# Nanobody design against a sigma-70 region 2 domain protein

The target is an RNA polymerase sigma-70 region 2 domain-containing protein from a Bacteroidota bacterium.

Target sequence: MMNQYNDWTDDDTRWVKRELAKRKRLVDELRSFGVDLEDIVQEVSIRVWRGLCRYDPTKASRETWMTRQLEFALRDIRRKIDRGKF

Starting nanobody, numbered sequentially: QVQLQESGGGLVQAGSSLRLACAATGSSVRIIRMGWYRQAPGKQRGMVAIIKVLGSTEYADSVKGRFTISRDNAKNTVYLQMNSLKPEDTATYYCHARTVRLRGGPPVNEDYWGQGTQVTVSS

Predicted starting complex, target first:
Amino acid sequence: MMNQYNDWTDDDTRWVKRELAKRKRLVDELRSFGVDLEDIVQEVSIRVWRGLCRYDPTKASRETWMTRQLEFALRDIRRKIDRGKF
Amino acid sequence: QVQLQESGGGLVQAGSSLRLACAATGSSVRIIRMGWYRQAPGKQRGMVAIIKVLGSTEYADSVKGRFTISRDNAKNTVYLQMNSLKPEDTATYYCHARTVRLRGGPPVNEDYWGQGTQVTVSS
């Protein structure tokens, strides 16, 4: 573990898009509220990237950790809309 | 229902700055974007800048690098910092908000407009 920050690559963005596609029902619900898909991808990517600052490879694979961060991000986006916070 | 209150317009000389503010008030509203549009006499109303609920922004090409939209996360308020103003920026500036209503059915988007604030930039 030489660096806590990994470069974010096109592969990571493609990974986010694939994982969002697996969660189509939730993503479609957010889009029906008027939230653009591109903004969802960007926000999830940023949150997953930030979460990698706290990644510990002795506890989980990078992909497992990223998946958890993505799920937290989606939950937080929905919560933001429910609270009416802008 | 949402009420939008604009402030900060006025008459200034070219090269000056102005800061517009728009406060959104109303019960139980879920704003998904806010922004500024402008309209000069005889022209169509056009987008100037918007900020969306997740924080992304968009700008008209004519204002990029000179105008900045921002928000107060706690107050449903957005600001437009207008720098290096030009006579062609002269217009009525309207605040816009799009909301979503989540009742027992499909989500419904609604659009709200402020009354407008005049910005006049003299040479």
């Amino acid at each position: 573990m030489m660096n806590q920050y990994n470069d974010w690559t096109d592969d990571d963005t493609r990974w986010v898009k694939r994982e969002l596609a697996k969660r189509k029902r939730l993503v479609d619900e957010l889009r029906s509220f008027g939230v653009d898909l591109e903004d969802i991808v960007q926000e999830v990517s940023i949150r997953v990237w930030r979460g990698l600052c706290r990644y510990d490879p002795t506890k989980a694979s990078r992909e497992t950790w990223m998946t958890r961060q993505l799920e937290f991000a989606l939950r937080d986006i929905r919560r933001k809309i429910d609270r009416g916070k802008f | 229902q949402v009420q939008l209150q604009e402030s900060g317009g006025g008459l200034v000389q070219a090269g000056s700055s102005l800061r517009l503010a728009c406060a959104a008030t109303g019960s139980s509203v879920r704003i998904i974007r806010m922004g500024w549009y402008r309209q000069a006499p005889g022209k169509q109303r056009g987008m100037v800048a918007i900020i969306k609920v997740l924080g992304s922004t968009e700008y008209a090409d004519s204002v990029k690098g000179r105008f900045t939209i921002s928000r107060d996360n706690a107050k449903n308020t957005v600001y437009l910092q207008m720098n290096s103003l030009k006579p062609e920026d002269t217009a009525t500036y309207y605040c816009h908000a799009r909301t979503v209503r989540l009742r027992g059915g499909p989500p419904v988007n609604e659009d709200y407009w402020g009354q407008g604030t005049q910005v006049t930039v003299s040479s």

All structures and binding effects here are computed predictions, not laboratory measurements.

1. What happens with R33A/L102E? The binder's Arg33 in CDR1 grazes target Phe86, while Leu102 in CDR3 rests on target Phe33. Predicted binding is weaker than the starting design's. Both new residues keep those contacts, and binder Arg30 gains a salt bridge to target Asp82. However, Arg30 also nears the like-charged target Arg78, and binder Asn109 loses its hydrogen bond to the Phe33 backbone, which may outweigh the gain.

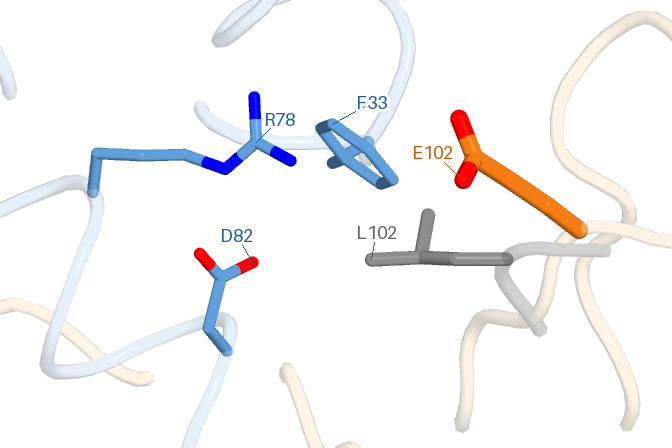
L102E near target Phe33, Arg78 and Asp82, with the old side chain gray, the new one orange and target residues blue. Dashes in these pictures mark polar contacts in a single prediction; the text counts only contacts that most of the models share.

2. How does I32T/L54I fare? Binder Ile32 in CDR1 touches target Gly34, and Leu54 in CDR2 nestles against target Val35, Asp39, Ile40 and Ile77. The variant ranks far lower, with no reliable placement on the target. Threonine's polarity or isoleucine's earlier branching could spoil the fit.

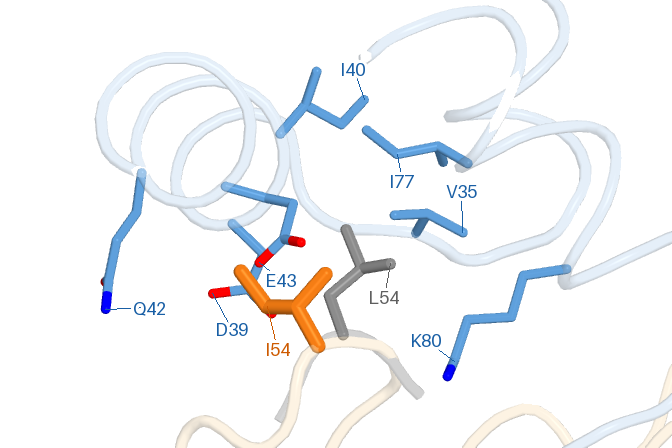
L54I overlaid on the earlier pose, near target Val35, Asp39, Ile40 and Ile77.

3. What about I32M/L102E, at the binder's contacts with target Gly34 and Phe33? Predicted affinity decreases sharply, and the binding position becomes uncertain. Since Glu102 still allowed a defined complex in step 1, the flexible methionine is the likelier cause.

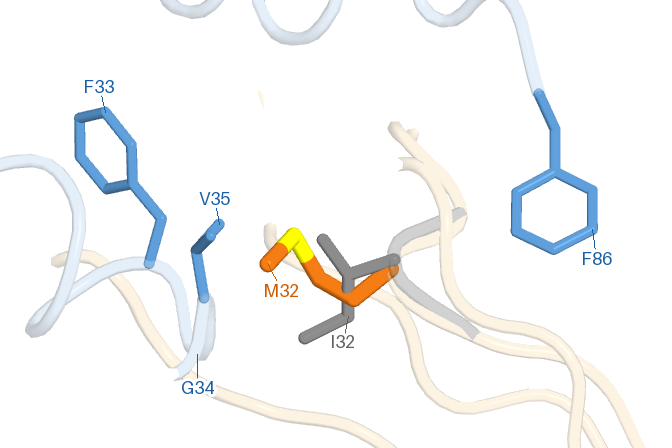
I32M overlaid on the earlier pose, near target Phe33, Gly34 and Val35.

4. What follows from S28D/V53I? Binder Ser28 in CDR1 has no lasting target contact, and Val53 in CDR2 leans on target Phe86. Predicted binding is stronger, making this the running best. Ile53 keeps Phe86 and also reaches target Lys80, so its extra carbon plausibly improves packing. Asp28 finds no partner, though a contribution cannot be excluded.

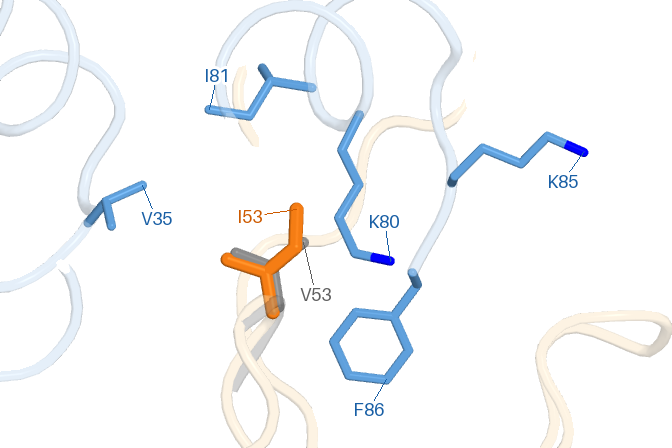
V53I beside target Lys80, Ile81 and Phe86.

5. Where does R98N/L102E lead? In the binder's CDR3, Arg98 makes no consistent target contact and Leu102 lies on target Phe33. Predicted affinity increases, and both changes join the running best. Glu102 stays on Phe33 and forms a salt bridge with target Arg78, absent in step 1. Binder Ile53 gains target Ile81, while Arg30 loses a hydrogen bond to the Asp82 backbone. The new charge pair probably helps, although Asn98 may act indirectly.

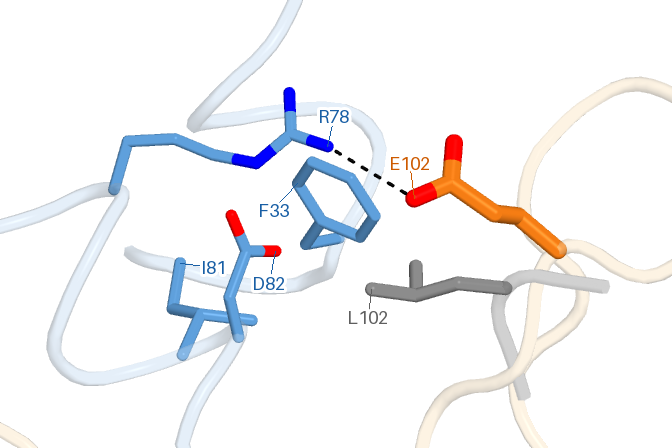
L102E beside target Phe33, Arg78 and Asp82.

6. What does L54V/E102H do? Binder Leu54 now meets target Val35, Asp39, Glu43 and Ile77, and Glu102 engages Phe33 and Arg78. The design ranks far below the running best and has no dependable pose. Valine may be too short for its patch, and histidine lacks the negative charge that complements Arg78.

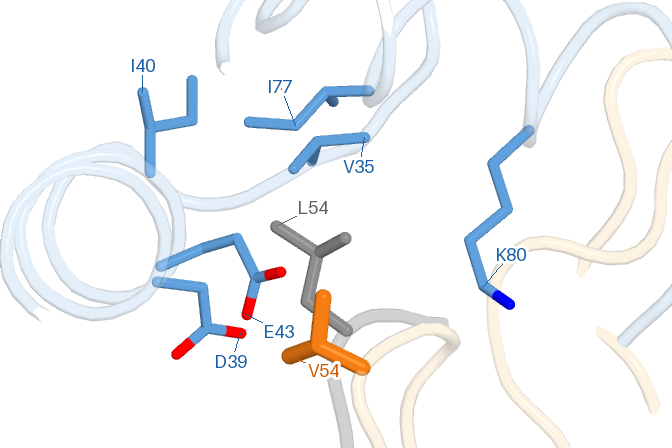
L54V overlaid on the earlier pose, near target Val35, Asp39, Glu43 and Ile77.

7. How does R30Y/P107V compare? Binder Arg30 in CDR1 pairs with target Asp82 and touches Gly84, while Pro107 in CDR3 sits against target Ser32 and Phe33. Predicted binding is much weaker, with no trustworthy arrangement. Tyrosine cannot supply the salt bridge, and losing proline may loosen the loop.

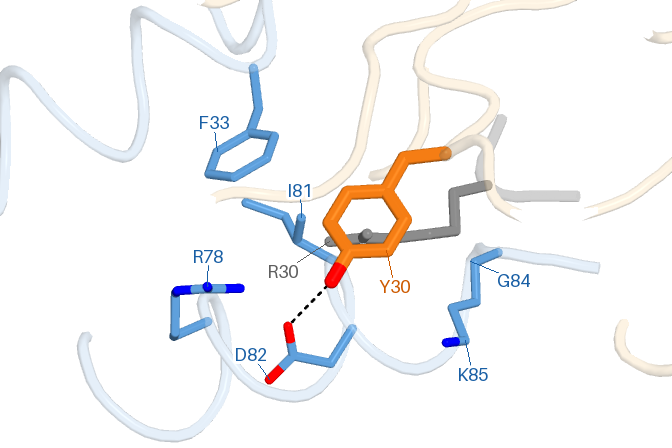
R30Y near target Ile81, Asp82 and Gly84.

8. What comes of I31F/I51L? Binder Ile31 in CDR1 and Ile51 in CDR2 both press against Phe86, the target's terminal residue. Predicted affinity falls steeply, and the pose is unresolved. A second aromatic ring could crowd Phe86, though this step cannot separate that from the leucine's effect.

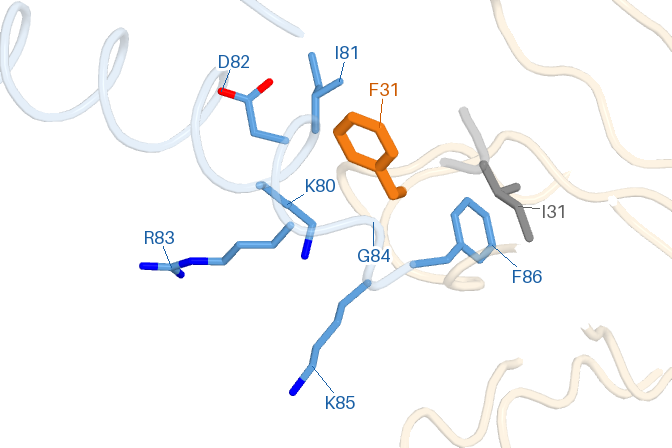
I31F overlaid on the earlier pose, near target Gly84, Lys85 and Phe86.

9. And I32Y/S56N? Binder Ile32 now touches target Gly34 and Ile81, and Ser56 in CDR2 hydrogen-bonds to target Asp39. This variant ranks much lower and cannot be placed with confidence. Tyrosine may be too bulky, or the longer asparagine may misalign the hydrogen bond.

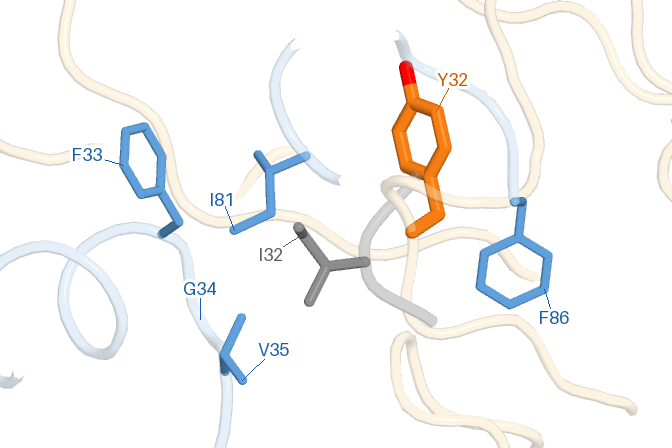
I32Y overlaid on the earlier pose, near target Gly34, Val35 and Ile81.

10. What is the effect of R33A/T57I? In the running best, binder Arg33 hydrogen-bonds to the backbone of target Gly34, while Thr57 in CDR2 has no stable contact. Predicted binding weakens. Ala33 merely brushes target Phe86, and Ile57 gains nothing. The lost hydrogen bond may matter here, but R33A also accompanied a decline in step 1, where that bond was not seen, so arginine may additionally support the loop.

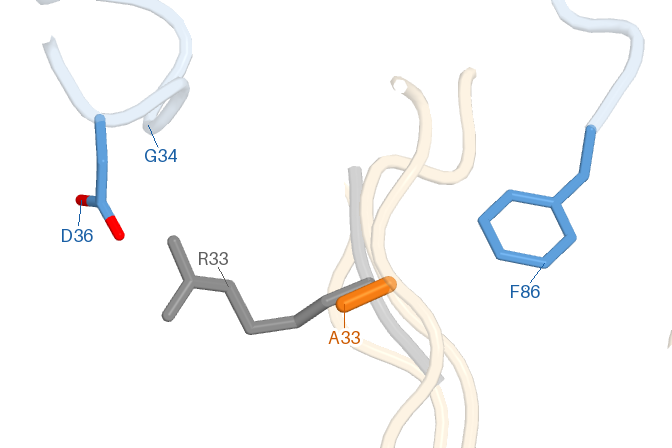
R33A near target Gly34, Asp36 and Phe86.

11. What does R103E/E110Y bring? Neither Arg103 nor Glu110, both in the binder's CDR3, holds a contact with the target. Predicted affinity is essentially unchanged, and the running best stands. The replacements make no lasting contacts either, which probably explains why even a charge reversal is tolerated.

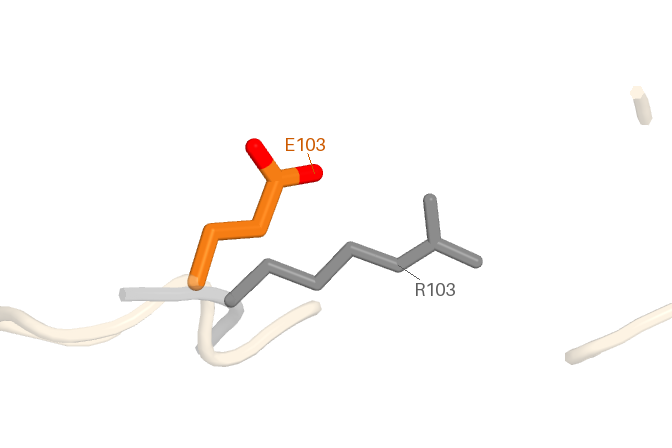
R103E, with no target residue close enough to draw.

12. How does R30K/E102L turn out? Binder Arg30 and Glu102 form salt bridges with target Asp82 and Arg78, respectively. Predicted binding is far weaker. Lys30 touches target Ile81 and Gly84 and hydrogen-bonds to the Asp82 backbone, while Leu102 keeps only Phe33. Both salt bridges vanish, a likely reason for the drop, and lysine's positive charge does not preserve arginine's pairing.

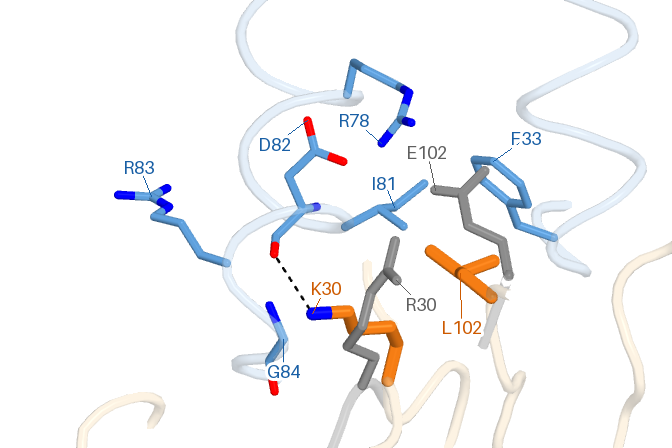
R30K/E102L near target Phe33, Arg78, Ile81 and Asp82.

13. What happens under I32L/P107H? Binder Ile32 contacts target Gly34 and Ile81, and Pro107 covers target Ser32 and Phe33. The design ranks far lower. Leu32 touches Phe33 and Gly34 but loses Ile81, while His107 retains proline's partners and adds a hydrogen bond to Ser32. These contacts hardly explain so large a fall, and lost loop rigidity may contribute.

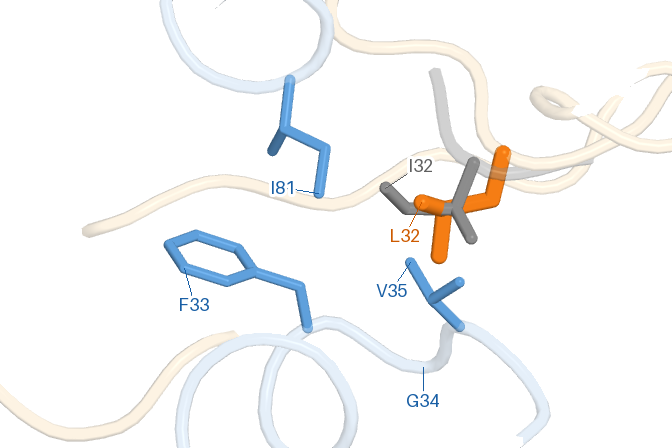
I32L beside target Phe33, Gly34, Val35 and Ile81.

14. What results from R33F/L54Y? Binder Arg33 bonds to the target's Gly34 backbone, and Leu54 occupies the patch around target Val35 and Ile77. Predicted affinity decreases greatly, leaving no credible pose. Phenylalanine's side chain cannot donate that hydrogen bond, and tyrosine may overfill leucine's space.

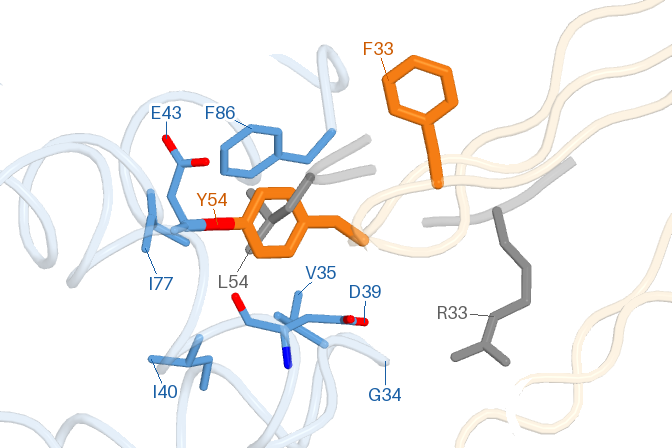
R33F/L54Y near target Gly34, Val35, Asp39 and Ile77.

15. Where does I51F/N109D land? Binder Ile51 rests against target Phe86, and Asn109 in CDR3 hydrogen-bonds to the target's Phe33 backbone. It ranks far beneath the running best, and its placement is uncertain. The new ring may crowd Phe86, while aspartate, unlike asparagine, cannot donate a hydrogen bond to a backbone carbonyl.

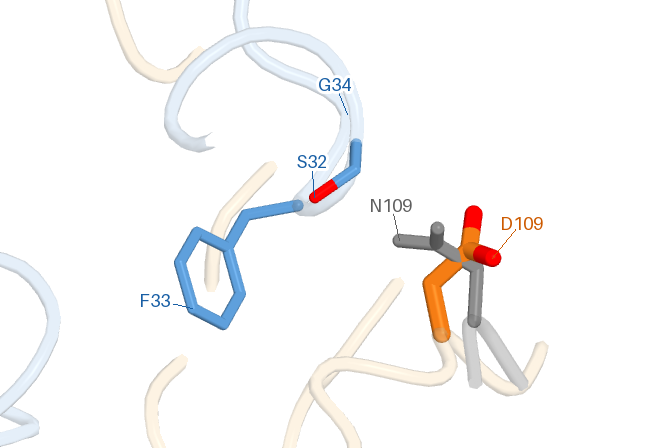
N109D overlaid on the earlier pose, near target Ser32, Phe33 and Gly34.

16. What about K52L/P107R? Binder Lys52 in CDR2 forms salt bridges with target Asp36 and Asp39, and Pro107 adjoins target Ser32 and Phe33. Much weaker binding is predicted, without a well-defined complex. Leucine would leave the aspartates without their positive partner, and a long, flexible arginine may substitute poorly for proline.

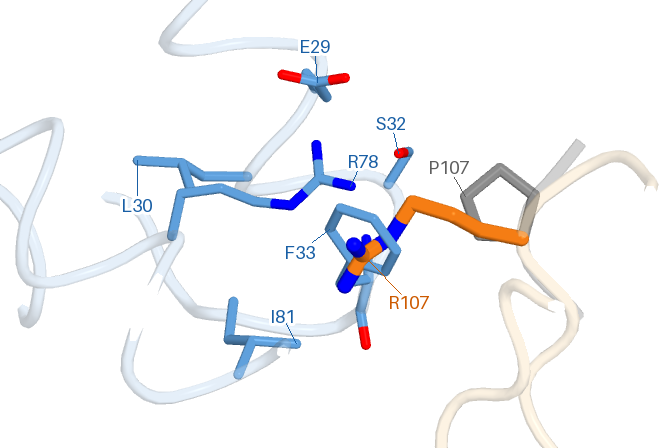
P107R overlaid on the earlier pose, near target Ser32, Phe33 and Arg78.

17. How does I51L/P106T fare? Binder Ile51 touches target Phe86, whereas Pro106 in CDR3 has no persistent contact. Predicted affinity increases, and this becomes the running best. Leu51 still meets Phe86 and Thr106 finds no partner, so their contacts do not explain the gain. Leucine's acceptance here points to I31F as the main problem in step 8.

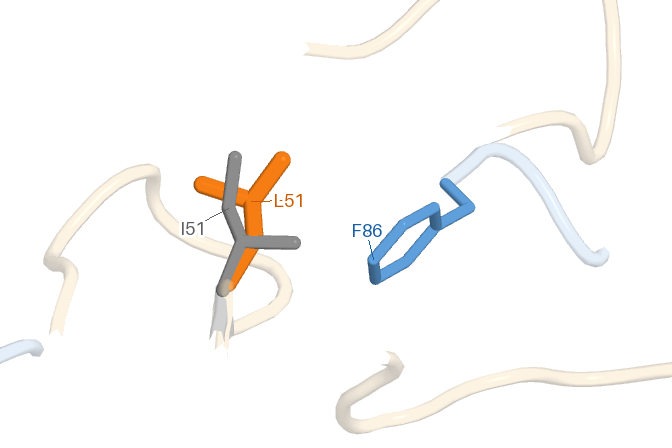
I51L beside target Phe86.

18. What does I32L/N109F do? Binder Ile32 now fits against target Phe33, Gly34, Val35 and Ile81, and Asn109 bonds to the Phe33 backbone. Predicted binding is far weaker, and no convincing pose emerges. Phenylalanine cannot make that side-chain hydrogen bond, and leucine's different branching may fit poorly, as step 13 also suggests.

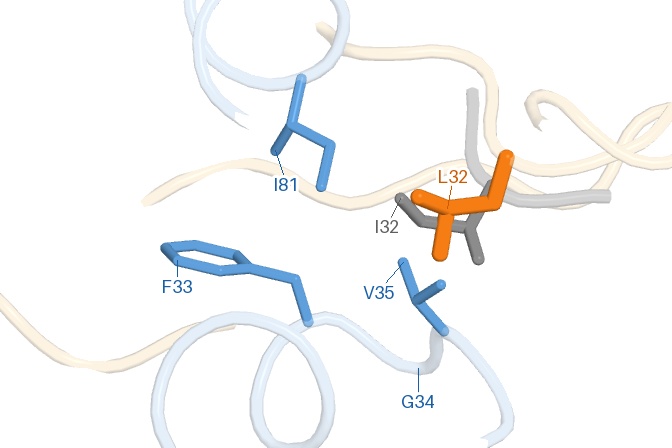
I32L near target Phe33, Gly34, Val35 and Ile81.

The overall best comes from step 17 and carries S28D/I51L/V53I/R98N/L102E/P106T. It ranks far above the start, and its interface is predicted with confidence.

Final sequence: QVQLQESGGGLVQAGSSLRLACAATGSDVRIIRMGWYRQAPGKQRGMVAILKILGSTEYADSVKGRFTISRDNAKNTVYLQMNSLKPEDTATYYCHANTVRERGGTPVNEDYWGQGTQVTVSS

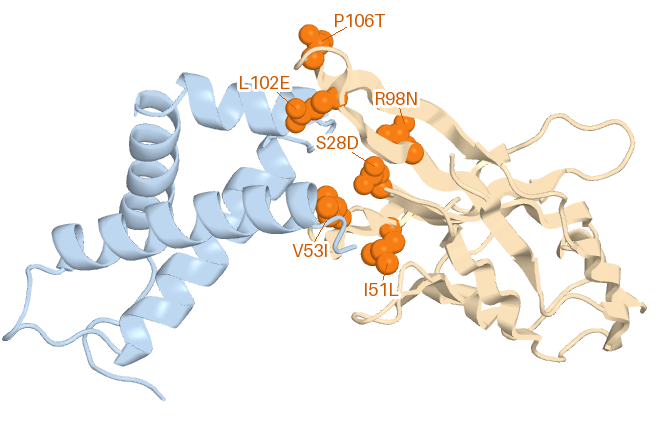
The final complex, with the target pale blue, the binder pale orange and side chains that differ from the start as orange spheres.

The predictions favor close, mostly aliphatic packing. Binder Ile31, Met34, Leu51, Ile53 and framework Val78 surround target Phe86, along with framework Arg71. Binder Val100, Glu102 and Pro107 cover target Phe33, Ile32 spans Phe33 to Val35 and Ile81, and Leu54 fills the patch around Val35, Ile40 and Ile77.

They also favor complementary charges: binder Arg30 for target Asp82, Lys52 for Asp36, and Glu102 for Arg78. Hydrogen bonds come from binder Ser56 to target Asp39, and from Arg33 and Asn109 to the backbones of Gly34 and Phe33.

Because changes come in pairs, individual effects remain inferences. Still, the predictions argue against aromatic rings at binder positions 31, 32, 51 and 54, against removing those polar partners, and against replacing Ile32, Leu54 or Pro107, even with similar residues. Binder positions 103 and 110, which lack lasting target contacts, appear more forgiving.